User: The target is the regulatory protein RecX from Flavobacteriaceae.

Target sequence: MSKEFPTIKEAIQKLEYFCAYQERCHQEVVSKLLDLRMTTIEIDEILVYLITNNFLNEERFACAFARGKHRMKHWGKIRIVNELKCRGISKYNIDKALQEISDEEYCQTFDNIANKNWLSITEKNKLKKRQKFCDYLLRRGFESQLVYEKVKELESQSI

Starting minibinder: MSLSEAVAEAIAEIRALAEEVKRAIEENPEMSARDKRYLKIYVQYRANEFEEGLEDIEEREEEAQ

Predicted starting complex, target first:
Amino acid sequence: MSKEFPTIKEAIQKLEYFCAYQERCHQEVVSKLLDLRMTTIEIDEILVYLITNNFLNEERFACAFARGKHRMKHWGKIRIVNELKCRGISKYNIDKALQEISDEEYCQTFDNIANKNWLSITEKNKLKKRQKFCDYLLRRGFESQLVYEKVKELESQSI
Amino acid sequence: MSLSEAVAEAIAEIRALAEEVKRAIEENPEMSARDKRYLKIYVQYRANEFEEGLEDIEEREEEAQ
């Protein structure tokens, strides 16, 4: 019968694969190692190994996170920043991650989802439609100035 | 209560509980500093994962509209 929990050597091999499969943050690696029942001393040693051998890299994770959430989930920068902060990502690496999204790409994504959402709202009351639109985009993390300017544009085009 | 309101309330409660547990960890005189550090990270990670799952439910409903 295989062991229920791995040895430190087996845990290292599992974490090499875990990190190679996709970019990981420090919190995620720590949590995986705790699930594998590694001691906190063993976790220190395994983290040093993973970082030193480039399996784990905070900047790569942050950049992949920002690209993925913006392109696949259409998150705005405010939400991306807050989620990276919750994962313990440094300000330096958050700033690096935001550089993965050009101003042109950001505006294009914003316009596309804003136009789609505006057209999909069935609310007949003008004020309620505006509220639903703004709430949708603000929850996704788009800047309030950007959202309010967009609603003015869309209302001026609606007759 | 709308789905959006229920998700927002649940996220606030999850965050409050996570902070409570992290405070109890920090105040435990029988834990080493290393153990406190890693267990607080674990609590925070689990809270983040749960919140993301709740947000995914809301996003799926919005995309279906």

Advisor: Every structure and binding outcome here comes from computation, with nothing measured.

User: What's the likely effect of swapping the binder's R to T at position 34?

Advisor: Likely a loss in binding. R34, in the binder's second helix, forms a salt bridge with target D44 and rests against target T40 and I41. Short, neutral threonine keeps only the T40 contact, so reach and charge probably matter.

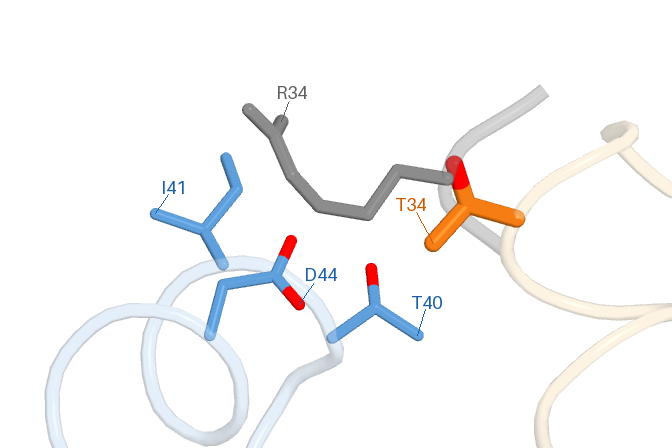
R to T at position 34 (old side chain gray, new orange), with target T40, I41 and D44 in blue. These views use one predicted model apiece and draw its polar contacts as dashes; the discussion ignores those that don't recur across predictions.

User: Is N to R at position 48 expected to keep, gain or lose binding?

Advisor: Likely to gain binding. N48 hydrogen-bonds to target Q27 and the backbone of C86. Arginine trades these for a salt bridge with target E83, which seems to outweigh sitting near positive R87 and losing binder E62's bridge to R140. This mutant becomes the parent sequence.

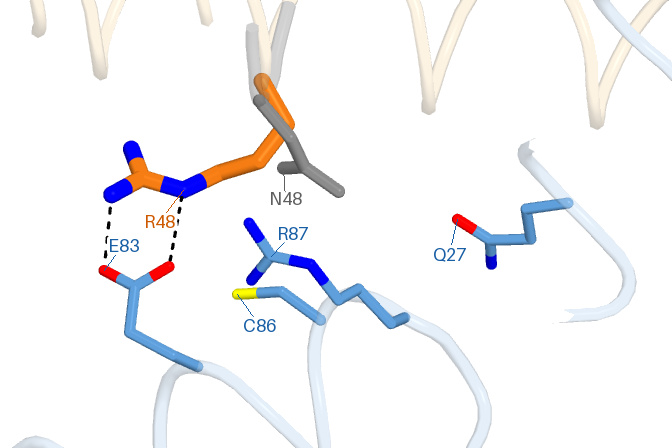
N to R at position 48, with target Q27, E83, C86 and R87.

User: Does Y to E at position 38 strengthen binding?

Advisor: No, predicted binding gets much weaker. Y38 lies against target V30, T40, I43, D44 and L47, and hydrogen-bonds to D44. The mutant has no reliable modelled placement, but a negative charge plausibly suits neither this largely hydrophobic patch nor acidic D44.

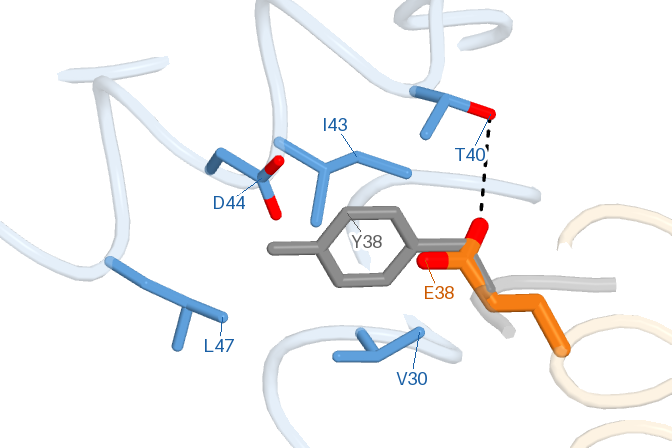
Y to E at position 38, with target V30, T40, I43, D44 and L47.

User: What's the binding outcome of E to P at position 58?

Advisor: A large predicted reduction. E58 pairs with target R139, while the mutant cannot be placed with confidence. Beyond removing that charge, proline lacks the backbone hydrogen a helix needs, so it may distort the binding helix.

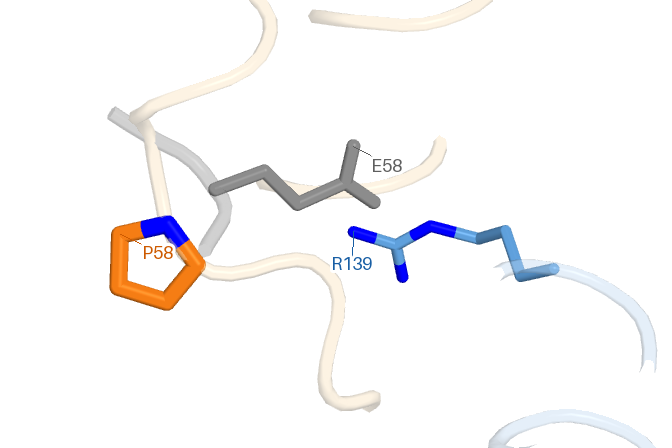
E to P at position 58, laid onto the parent sequence's pose, with target R139.

User: What's the likely effect of R to K at position 46?

Advisor: Likely a gain in binding. Both side chains form a salt bridge with target D35, so the contacts don't explain the difference. K46 joins R48 in the parent sequence.

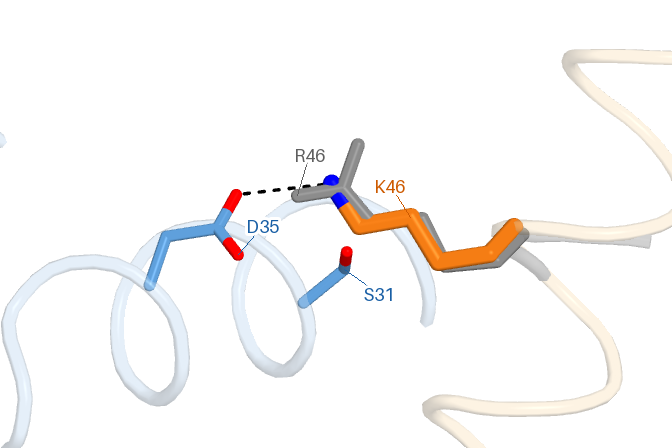
R to K at position 46, with target S31 and D35.

User: Should R to L at position 34 keep, gain or lose binding?

Advisor: It is likely to lose binding. Leucine touches target T40 and D44 but gives up arginine's salt bridge and its contact with target I41. Binder R37 also loses its bridge to D44, while Y45 gains a hydrogen bond to target E28. As with threonine, a shorter, uncharged residue seems a poor substitute.

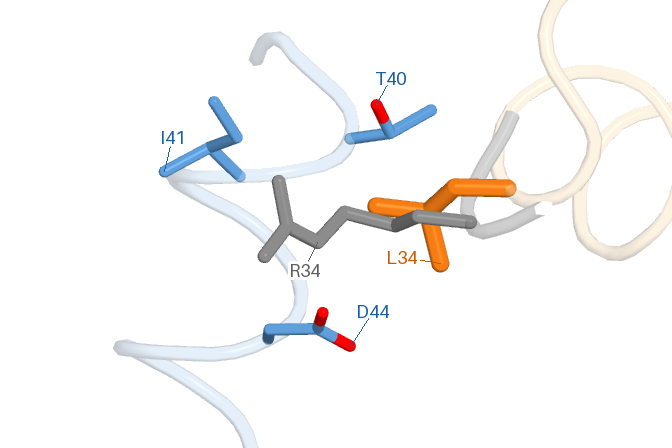
R to L at position 34, with target T40, I41 and D44.

User: Does the binder's D to K at position 35 strengthen binding?

Advisor: No, binding is predicted to weaken. Aspartate hydrogen-bonds to target T40, which lysine only grazes. Binder R34 also leaves target I41, and R37 loses its bridge to D44. The short hydrogen-bond acceptor may help seat this end of the helix.

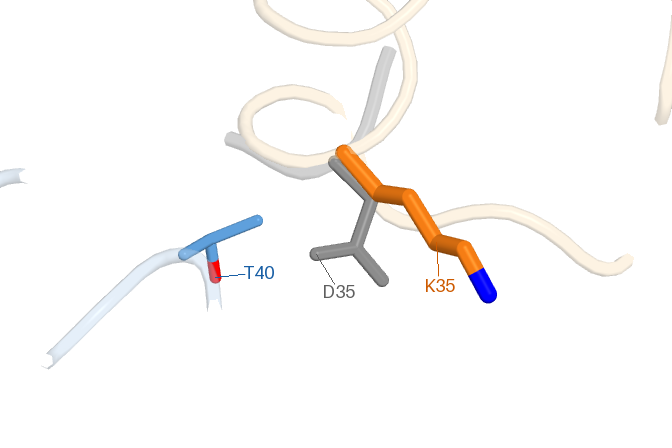
D to K at position 35, with target T40.

User: What's the binding outcome of E to H at position 55?

Advisor: A predicted reduction. E55 bridges to target R79, though it sits near the like charge of E83. Histidine merely rests against R79. Losing the bridge apparently costs more than is gained by easing that repulsion or by binder R48's new packing against C86 and R87.

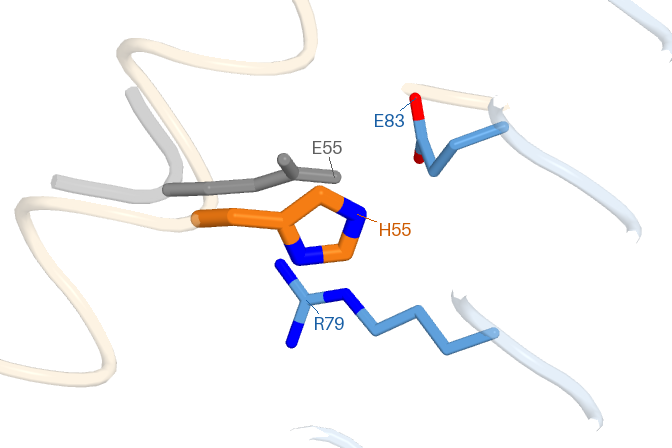
E to H at position 55, with target R79 and E83.

User: What's the likely effect of R to K at position 48?

Advisor: Likely a loss in binding. Lysine keeps the bridge to target E83 and leans on R87, so the local contacts offer little explanation. Two bridges lost elsewhere may contribute: binder R37 to target D44, and binder E62 to target R139.

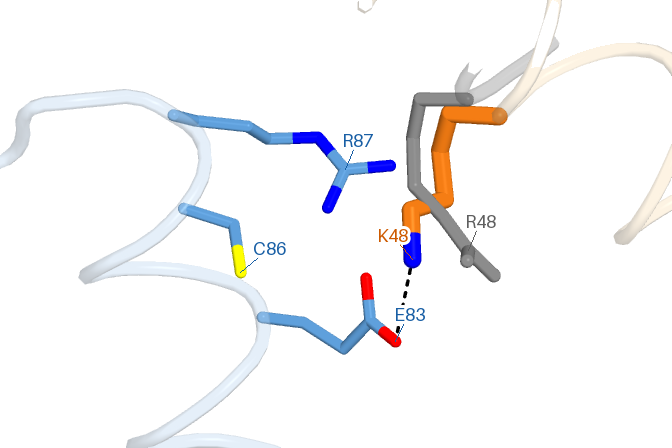
R to K at position 48, with target E83, C86 and R87.

User: Is R to E at position 48 expected to keep, gain or lose binding?

Advisor: Likely to lose a great deal. The bridge to target E83 disappears, and glutamate hardly reaches C86 and R87. Binder Y38 also loses contact with target L47, and R37 its bridge to D44. Repulsion from E83 may be responsible.

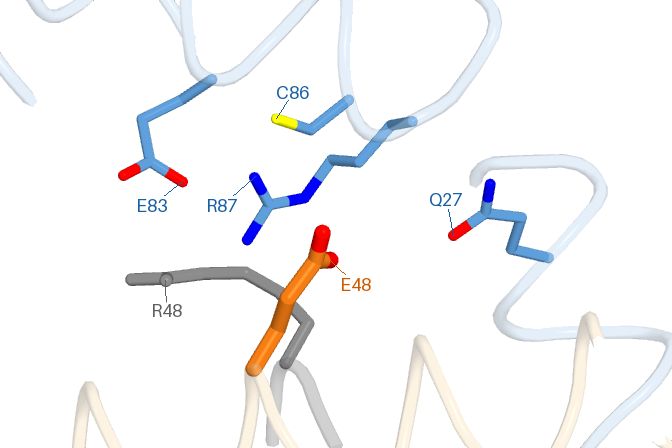
R to E at position 48, with target Q27, E83, C86 and R87.

User: Does Y to N at position 38 strengthen binding?

Advisor: No, computed binding falls sharply. Asparagine touches target V30 and hydrogen-bonds to T40, but abandons tyrosine's contacts with I43, D44 and L47. Since this neutral swap suffers as glutamate does, the missing ring is probably central to both losses.

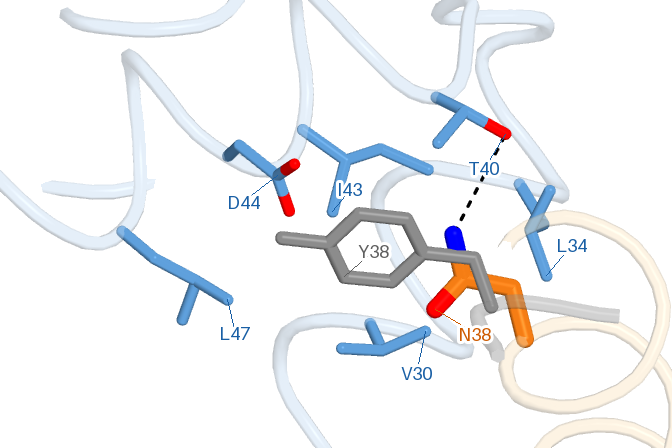
Y to N at position 38, with target V30, T40, I43, D44 and L47.

User: What's the binding outcome of R to I at position 48?

Advisor: A predicted improvement. Isoleucine gives up the bridge to target E83 and settles against C86 and R87. Hydrophobic packing, without a positive charge beside R87, may suit this spot better. Farther along, binder E59 gains packing against target K73, while E58 and E62 lose their bridges to R139, and E62 leaves Y136. The parent sequence now carries K46 and I48.

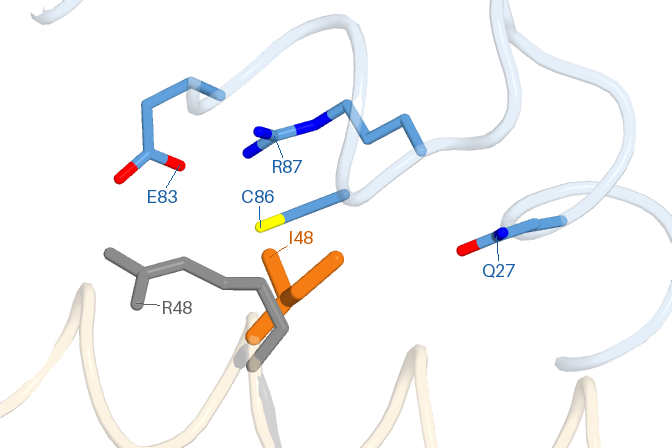
R to I at position 48, with target Q27, E83, C86 and R87.

User: What's the likely effect of Y to Q at position 45?

Advisor: Likely no real change. Glutamine preserves tyrosine's packing against target Q27, E28 and S31 and adds a hydrogen bond to Q27, while binder R37 loses its bridge to D44. This polar surface appears not to need a ring. The parent sequence keeps Y45.

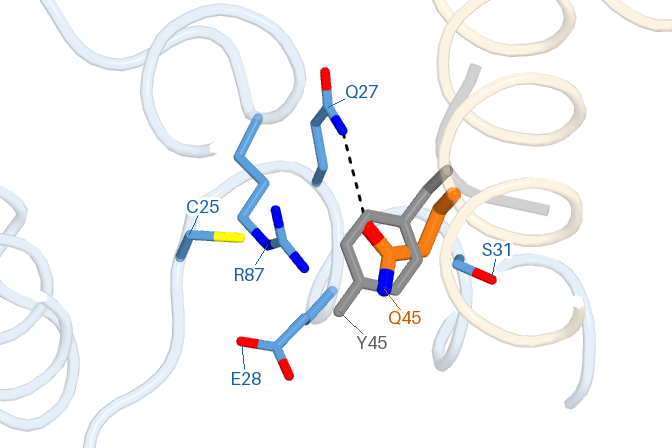
Y to Q at position 45, with target Q27, E28 and S31.

User: Should I to D at position 48 keep, gain or lose binding?

Advisor: It is likely to lose binding heavily. Isoleucine's packing against target C86 and R87 vanishes, and aspartate finds no lasting partner. The binder shifts, gaining bridges to target K69 and R139 but losing Y38's contact with L47, R37's bridge and Q44's hydrogen bond. Together with glutamate, this suggests acids are poorly tolerated here.

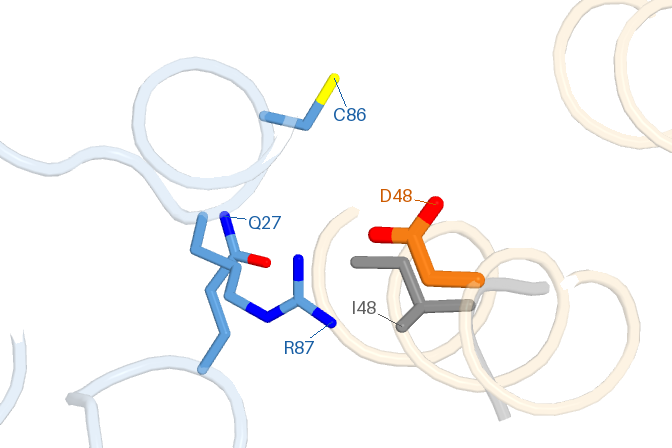
I to D at position 48, with target Q27, C86 and R87.

User: Does the binder's Q to G at position 44 strengthen binding?

Advisor: No, predicted binding stays about the same. Q44 hydrogen-bonds to the backbone of target C86, and glycine makes no consistent contact, so that bond seems dispensable. The parent sequence retains Q44.

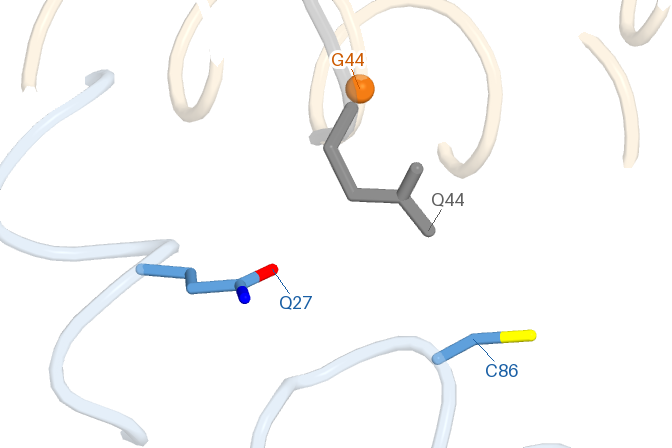
Q to G at position 44, with target Q27 and C86.

User: What's the binding outcome of K to Y at position 46?

Advisor: A predicted reduction. Tyrosine lies against target D35 and hydrogen-bonds to it, but cannot reproduce lysine's salt bridge. Binder E58 regains its bridge to target R139, while E59 loses its packing against K73. D35 seems to prefer a positive partner.

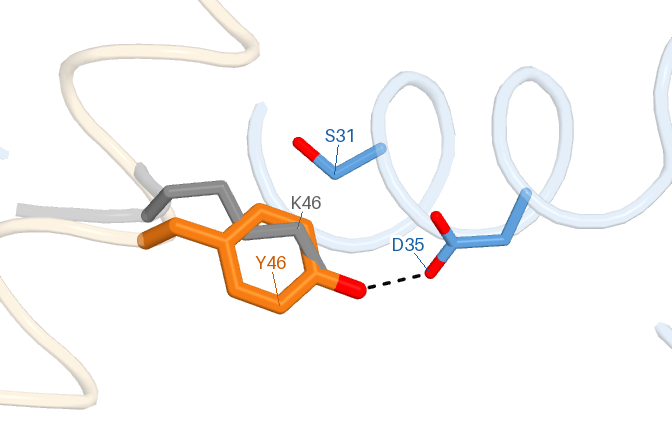
K to Y at position 46, with target S31 and D35.

User: Which design comes out best, and what does this target want?

Advisor: The best carries R to K at position 46 and N to I at position 48, and is predicted to bind far better than the start, with a confidently modelled interface.

Final sequence: MSLSEAVAEAIAEIRALAEEVKRAIEENPEMSARDKRYLKIYVQYKAIEFEEGLEDIEEREEEAQ

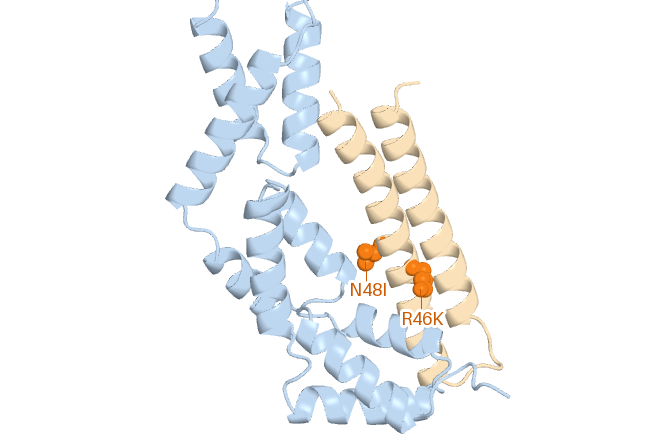
The final complex, with the target pale blue, the binder pale orange and the side chains that differ from the start as orange spheres.

The predictions favor an unbroken binding helix with Y38's ring covering the patch around target V30, I43 and L47, and hydrophobic I48 against target C86 and R87. Around these, they favor matched charges: binder R34 facing target D44, K46 facing target D35, and E55 facing target R79. Binder D35 is worth keeping for its hydrogen bond to target T40, while positions 44 and 45 each tolerate the one swap tried.

They disfavor smaller polar residues at 38, acids at 48, proline at 58, lysine at 35, and swaps that remove the salt bridges at 34, 46 or 55.